The surface this binder covers combines strands bearing acidic side chains, a hydrophobic patch of tryptophan, methionine and leucine, and loops rich in proline. It belongs to elongation factor GreAB from an unclassified member of the Opitutaceae, and the sequence may represent just one domain.

Target: MIMENNTDLYISRADLLQIRSRLNLISEGKHDRENLARLQAELDRALIIEDDTAMPDGVVMINSEVRLQDLDTNEAETWTLALPEHADPAARRLSILAPMGAALIGYKAGDVVTWDMPGGVRRLRIVESRRRPRPVVPAMTLPAFGPPPS

The starting design is a helical minibinder of 73 residues: MLEKLLEKFSKEVLEYSENYAKDFKEYAKGRSGKRKRLILYIALSNFVFHLQYKFDVDEKDAVELFEEYLKKD

A model of the two together, with the target as the first chain:
């Protein structure tokens, strides 16, 4: 990896293959090319974990439930990351190819990611990340926004 | 402007967009300043990507759908 920062990235071989497959499909569409190029560069520098049991705890993976804390306001959001075809922002499942998901995949609990937005850069801490099977719970039982019920 | 969008997009796209904007408006009530700007940007960027990926809606139209339904009472 030529451009390595202070934070290591970890990705399983299985997740890497799934993400690259979907990146190839959407590179011809009406999508944010800059965001996708950045994700590709991150995947190129990532440490590939061949055996999922060797994955460090708290790494953000496909189907991880991630709690993010906004370091400016200390308020938190919880999101599940999913492959694009399983994503639904209205059900709090974000595509790993959408800007938020692409910024998180491969980082781990404790890491701080930065996000460029109108009005400046925002710093978000990954407070918690848990692997979950793809949810079978109907989206109508969860609000589209805000933390899940305790 | 909403009238043009109603003619251009399927019922599924329109209903998804309207419901998403309504949910966002409810969540955003009482929030202001930095927090509201962050959650708005998150909501918009995720919505745009979803419409692009699932419904092949281009970025400009997806942004317009979200904005128009945010204005709607």
């Amino acid at each position: 990896m030529i451009m390595e920062n202070n934070t290591d990235l970890y990705i399983s071989r299985a997740d890497l293959l799934q993400i690259r497959s979907r990146l190839n499909l959407i590179s011809e569409g009406k999508h944010d090319r800059e965001n996708l190029a950045r994700l590709q560069a991150e995947l190129d520098r990532a440490l590939i974990i061949e055996d999922d049991t060797a994955m460090p705890d708290g790494v953000v993976m496909i189907n991880s439930e991630v709690r993010l804390q906004d370091l400016d306001t200390n308020e938190a959001e919880t999101w599940t990351l999913a492959l694009p075809e399983h994503a639904d922002p209205a059900a709090r499942r974000l595509s790993i190819l959408a800007p938020m998901g692409a910024a998180l995949i491969g980082y781990k609990a404790g890491d701080v990611v930065t996000w460029d937005m109108p009005g400046g850069v925002r710093r978000l801490r990954i407070v918690e990340s848990r692997r979950r099977p793809r949810p079978v719970v109907p989206a109508m039982t969860l609000p589209a926004f805000g933390p899940p019920p305790s | 402007m909403l009238e043009k969008l109603l003619e251009k997009f399927s019922k599924e796209v329109l209903e998804y967009s309207e419901n998403y904007a309504k949910d966002f408006k409810e969540y955003a009530k009482g929030r202001s300043g930095k927090r509201k700007r962050l959650i708005l940007y998150i909501a918009l960027s995720n919505f745009v990507f979803h419409l692009q990926y699932k419904f092949d809606v281009d970025e400009k139209d997806a942004v317009e759908l979200f904005e128009e339904y945010l204005k709607k009472d």

All structures here, and every shift in binding for better or worse, come from computation, with no measurement to confirm them. Changes are always made in the binder, and each variant is built on and compared with the best design so far.

Q: What does Asp23Val/His50Phe do to the starting design?

A: It is far less likely to bind, by the model. Originally, the binder's Asp23 rests against the target's Ala144 and Phe145, and its His50 against the target's Pro89. With both polar side chains made hydrophobic, the model cannot place the binder reliably, so there are no new contacts to explain the loss. The starting design stays.

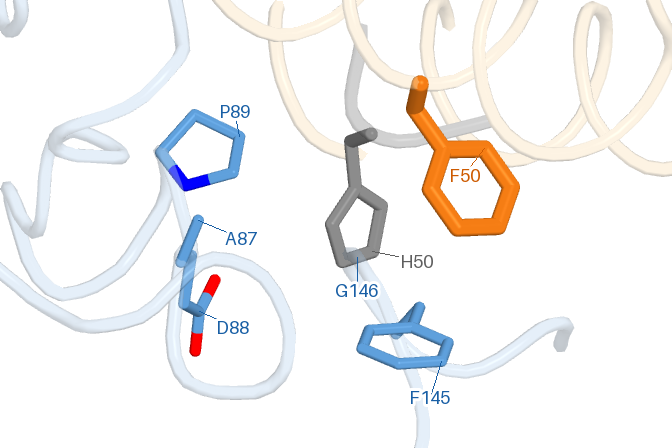
His50Phe near the target's Asp88, Pro89 and Phe145, with the old side chain gray, the new one orange and target residues blue. Here and below, any dashes link polar atoms that lie close in one sampled model; the text counts only contacts that most of the models share.

Q: How does Tyr27His/Ala43Ile/Gln52Gly fare?

A: The modelled interaction gets stronger, and all three changes are carried forward. The binder shifts its position. In its second helix, Tyr27 gives up the target's Glu77, Phe145 and Gly146, while the smaller His27 lies against Trp79 and Arg92 and hydrogen-bonds to the Pro89 backbone. In the third helix, position 43 moves from the target's Phe145 to Trp79, a broad ring well suited to isoleucine. Gly52 loses glutamine's hydrogen bond to the target's Lys30 backbone.

The shift also pulls the binder's Tyr16 off the target's Asp88 and Ala90, and brings the binder's Asp23 near that similarly charged Asp88. Better coverage of Trp79 may explain the gain, but no single change can be credited.

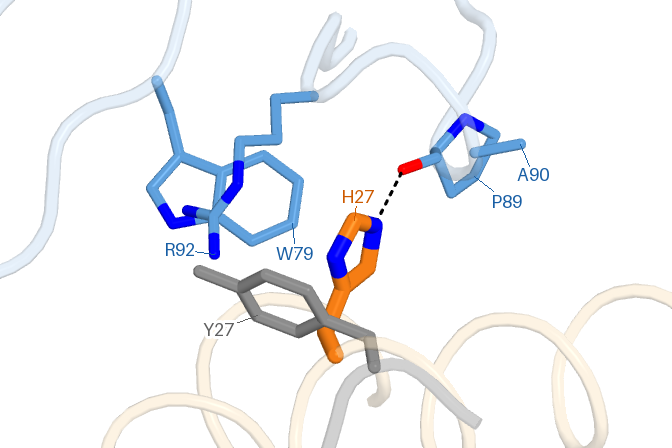
Tyr27His among the target's Trp79, Pro89, Ala90 and Arg92, with the old binder laid onto the new pose.

Q: What comes of Leu38Phe/Tyr41Asp, in the third helix?

A: The pair is predicted to be beneficial and joins the best design so far. Leu38 touches only the target's Glu75 and Glu77, whereas the phenylalanine ring also reaches Asp70, Ala76, Arg122 and Leu124. Tyr41 lies on the target's Met117 and Pro118; aspartate keeps Met117, adds Trp115 and forms a salt bridge with Arg122. Wider packing and charge pairing are both plausible contributors.

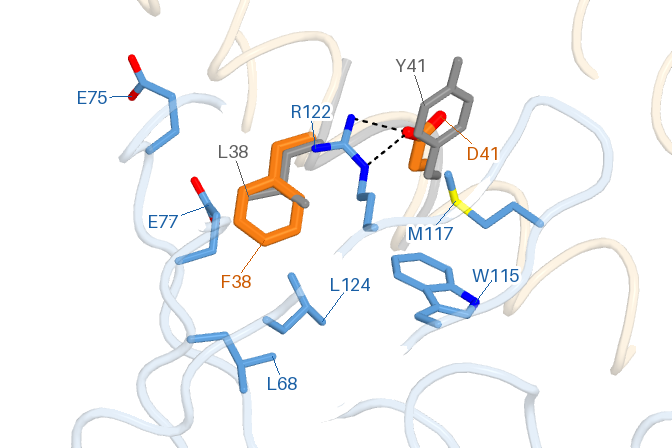
Leu38Phe/Tyr41Asp beside the target's Glu75, Glu77, Trp115, Met117, Arg122 and Leu124.

Q: And Tyr16Leu/Phe38Trp/Lys54Leu?

A: This variant scores far below the best design so far and is dropped. Tryptophan keeps all of Phe38's partners and adds the target's Gln69. Position 16 trades the target's Pro148 for Phe145, and Leu54 meets the target's Glu85 where lysine has no steady partner. These contacts do not account for the loss, though the larger ring may disturb its neighbors: the binder's Lys34 leaves the target's Glu75, and its Ile42 leaves Glu77.

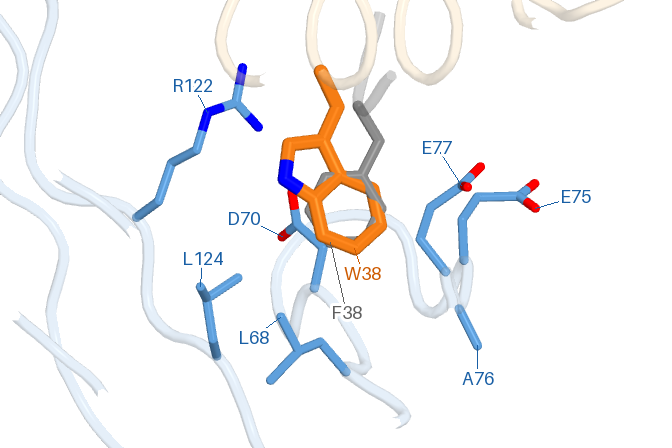
Phe38Trp among the target's Asp70, Glu75, Glu77, Arg122 and Leu124.

Q: What is the effect of Asp58Ser/Glu59Arg, where the fourth helix begins?

A: It is predicted to be neutral and is not kept. Position 58 has no lasting target contact as either residue, and position 59 only grazes the target's Pro118 before and after. Even a reversed charge seems to matter little this far out.

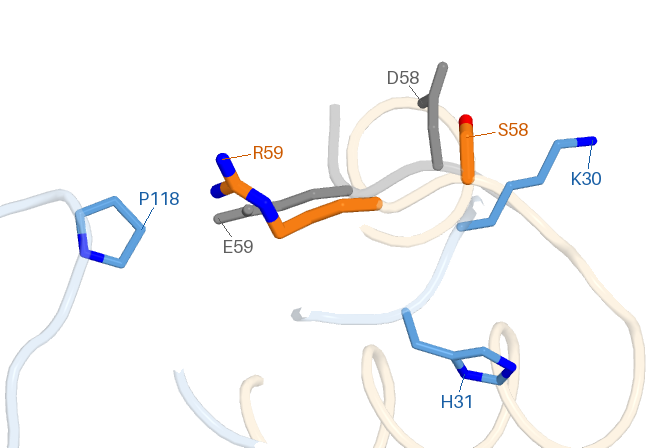
Asp58Ser/Glu59Arg near the target's Lys30, His31 and Pro118.

Q: What does His50Phe do on its own?

A: The modelled interaction is about as strong as before, so histidine stays. His50 lies against the target's Pro84, Ser95 and Pro148, while phenylalanine merely brushes Pro84. Those contacts appear dispensable. This does not show that Asp23Val caused the first variant's loss, because the binder and its pose have since changed.

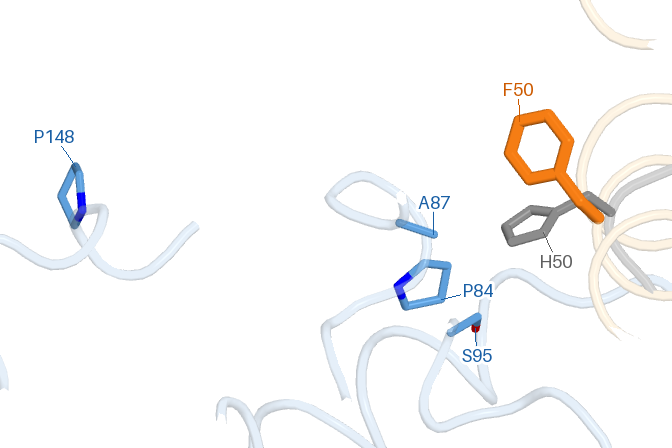
His50Phe near the target's Pro84, Ala87, Ser95 and Pro148.

Q: How does Glu12Tyr/Arg37Asn/Glu59His compare?

A: It scores level with the best design so far and is set aside. Position 12 stays clear of the target. Asn37 removes a positive charge from beside the target's Arg122, and His59, unlike the glutamate, settles against the target's His31 and Asp32, hydrogen-bonding to the latter. Both look favorable, yet the contacts bring no net predicted gain.

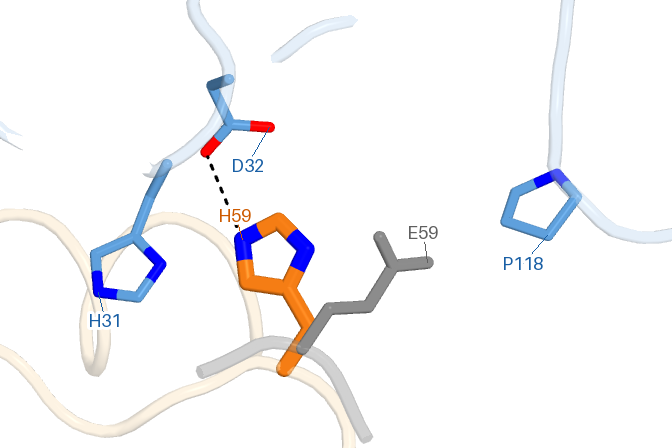
Glu59His with the target's His31, Asp32 and Pro118.

Q: What about Tyr20Phe/Asp23Val, in the second helix?

A: These changes are predicted to be harmless, but are not adopted. Phe20 keeps tyrosine's contact with the target's Pro89 and adds Leu142. Val23 lies on the target's Pro89 and Ala90 as aspartate does, but cannot hydrogen-bond to the Ala90 backbone. Either that bond is worth little or the added packing makes up for it.

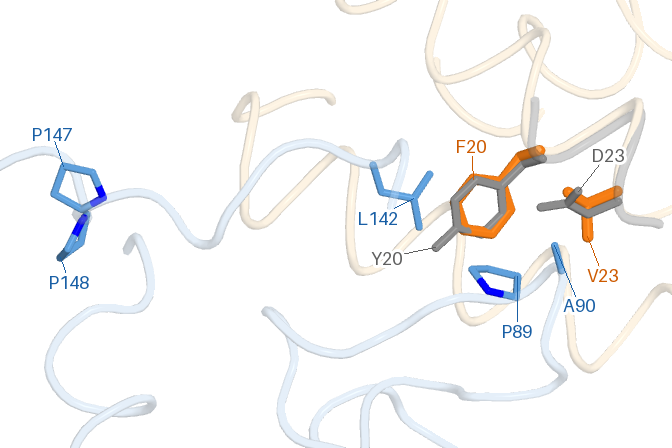
Tyr20Phe/Asp23Val beside the target's Pro89, Ala90 and Leu142.

Q: Where does Lys34Gln/Phe38Ile leave the design?

A: The modelled interaction gets much weaker, and the changes are discarded. Of the ring's partners on the target, Ile38 retains only Asp70 and Glu77. Gln34 keeps the target's Thr73 but loses Glu75, and removes a positive charge from an acidic neighborhood. A short, branched side chain probably cannot span the site at 38, although either change could be responsible.

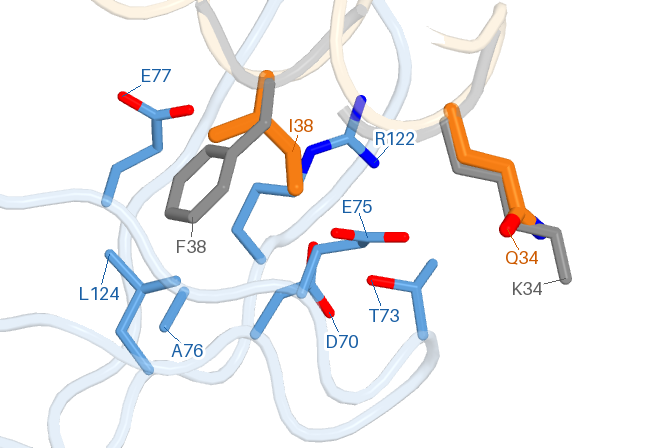
Lys34Gln/Phe38Ile against the target's Asp70, Thr73, Glu75, Glu77 and Arg122.

Q: How does the model judge Asp23Ile/Ile42Leu/Asn46Met?

A: It predicts a harmful effect, so none is kept. Ile23 stays on the target's Pro89 and Ala90 without aspartate's hydrogen bond. Leu42 keeps the target's Glu77, Trp79, Met100 and Trp115 but loses Leu94. Met46 still touches the target's Leu94 and adds Trp79 and Pro89, at the cost of asparagine's hydrogen bond to the Ser95 backbone. Shape and hydrogen bonding may count for more here than extra hydrophobic surface.

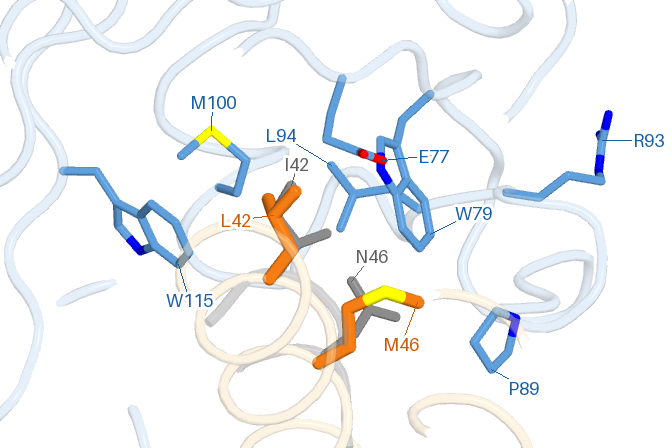
Ile42Leu/Asn46Met among the target's Trp79, Pro89, Leu94, Met100 and Trp115.

Q: What happens with Phe38Tyr?

A: The design becomes far less likely to bind, by the model, and phenylalanine stays. Phe38 sits among the target's Asp70, Glu75, Ala76, Glu77, Arg122 and Leu124; with tyrosine, no dependable binding arrangement emerges. Only a hydroxyl is added, which suggests that the ring's tip has no room to spare, or no suitable partner for a polar group.

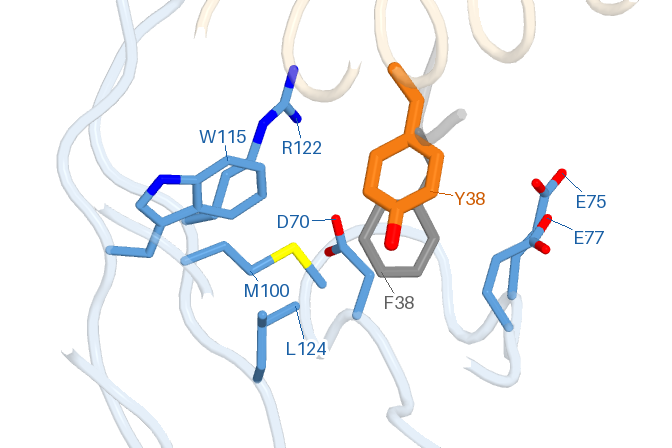
Phe38Tyr with the target's Asp70, Glu75, Glu77, Arg122 and Leu124.

Q: How does Tyr16Phe/Arg35Ser turn out?

A: Predicted binding hardly moves, and the variant is not taken up. Phe16 loses tyrosine's contact with the target's Pro148. Arg35 lies along the target's Glu75, hydrogen-bonds to the Ala76 backbone and forms a salt bridge with Glu77, nearly all of which serine gives up. However, the binder's Arg31 now pairs with that glutamate and may compensate.

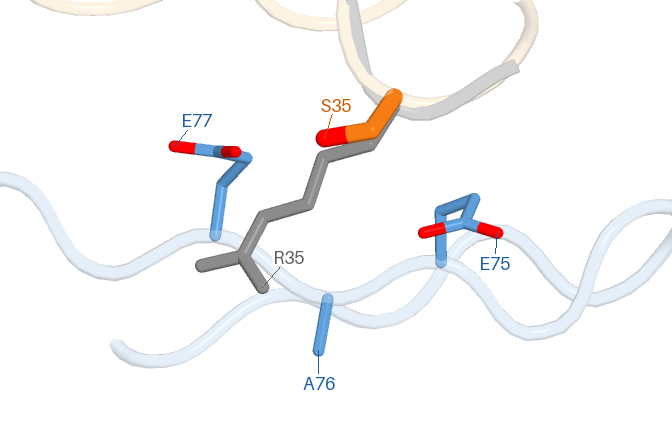
Arg35Ser beside the target's Glu75, Ala76 and Glu77.

Q: What follows from Ser32Trp/Ser45Trp?

A: The pair is predicted to be strongly deleterious and is left behind. In a binder loop, Ser32 skims the target's Glu75, while Trp32 finds no steady partner. Trp45 keeps serine's contact with the target's Trp115 and adds Pro118. The whole binder shifts, with its Asp23 leaving the target's Pro89 and Ala90 and its His27 losing the bond to Pro89. The added bulk may be levering the second helix away.

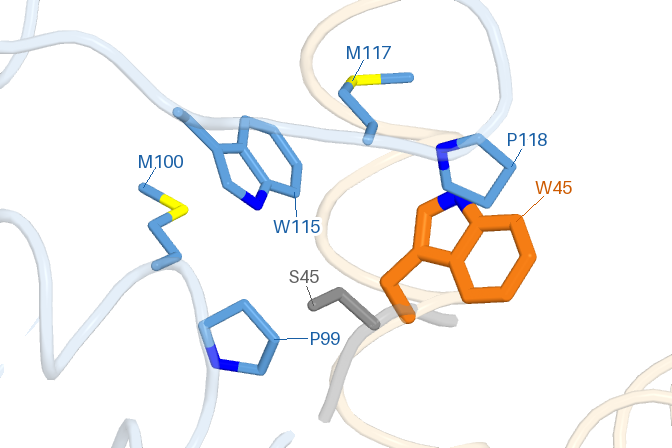
Ser45Trp near the target's Pro99, Met100, Trp115, Met117 and Pro118.

Q: What does Asp23Ala bring?

A: It is predicted to be helpful and is carried forward. Alanine keeps the target's Pro89 but gives up both packing and hydrogen bonding with Ala90, so the contacts do not explain the gain. Removing a negative charge near the target's Asp88 could help, yet the valine and isoleucine variants do that too, alongside other changes, without improving. Alanine's small size and preference for helices may make the difference.

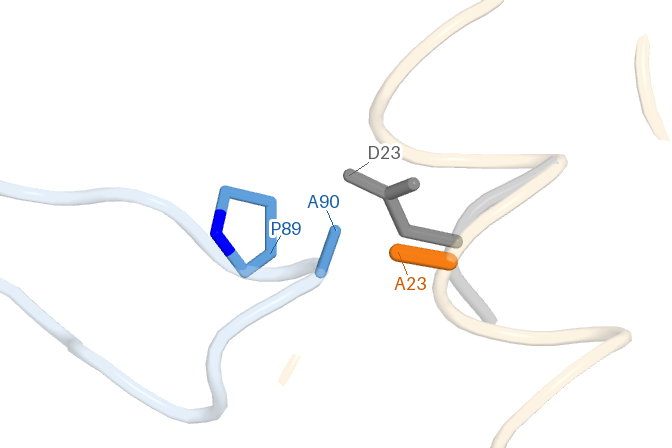
Asp23Ala next to the target's Pro89 and Ala90.

Q: How does Ile43Phe/Ser45Phe/His50Met fare?

A: It scores below the best design so far, which stays in place. Each new side chain extends its predecessor's reach on the target: Phe43 adds Pro89 to Trp79, Phe45 adds Met117 and Pro118 to Trp115, and Met50 adds Ala87 to Pro84. Meanwhile the binder's Lys34 and Phe38 lose the target's Glu75, and its His27 loses a hydrogen bond to the Ala90 backbone. Extra bulk may again be unsettling the existing fit.

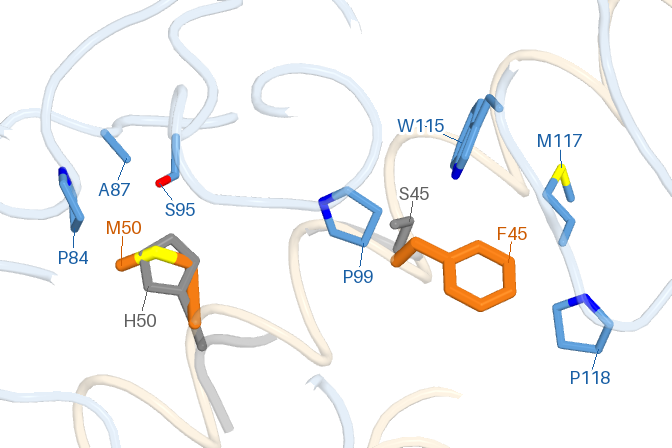
Ser45Phe/His50Met with the target's Pro84, Ala87, Trp115, Met117 and Pro118.

Q: And Asn19Lys/Asn46Glu/Tyr53Leu?

A: The variant is about as likely to bind as before, by the model, and is not retained. Lys19 reaches the target's Pro89 where asparagine has no steady contact. Glu46 reproduces Asn46's contact with the target's Leu94 and its hydrogen bond to the Ser95 backbone. Leu53 holds the target's Ile26 but loses tyrosine's Pro84 and Phe145. These small gains and losses may cancel.

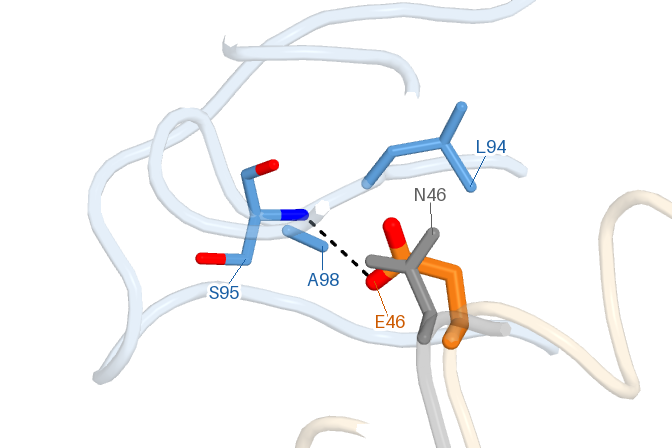
Asn46Glu beside the target's Leu94, Ser95 and Ala98.

The best design overall carries Asp23Ala/Tyr27His/Leu38Phe/Tyr41Asp/Ala43Ile/Gln52Gly. It scores far above the start, and its interface is modelled with confidence.

Final design: MLEKLLEKFSKEVLEYSENYAKAFKEHAKGRSGKRKRFILDIILSNFVFHLGYKFDVDEKDAVELFEEYLKKD

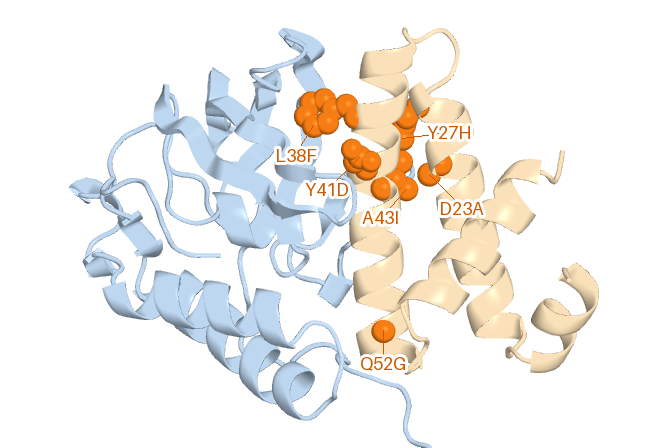
The final complex, with the target pale blue, the binder pale orange and side chains that differ from the start as orange spheres.

For this target, the predictions favor a binder whose third helix carries most of the interface. Position 38 is best served by phenylalanine, reaching from the target's acidic strands to Arg122 and Leu124. Tyrosine alone is sharply unfavorable there, and variants containing tryptophan or isoleucine also score much lower. Nearby, the favored design pairs an acidic residue at 41 with the target's Arg122 and sets isoleucines at 42 and 43 against its Trp79. A polar residue at 46 bonds to the target's Ser95 backbone. Phe49, never varied, covers the target's Ile26, Leu97 and Ala98.

In the second helix, the predictions favor a small residue at 23 against the target's Pro89, with histidine at 27 bonding to the same loop. A binder arginine, at 35 or 31, may be useful opposite the target's Glu77, while binder positions 12, 37, 50, 58 and 59 appear tolerant in the later pose. The modelled results argue against bulky rings at 32 and 45 and against replacing the polar residue at 46 with a hydrophobic one, although those changes were only tried in combination. Throughout, extra contacts are a poor guide to predicted binding when they disturb the fit already in place.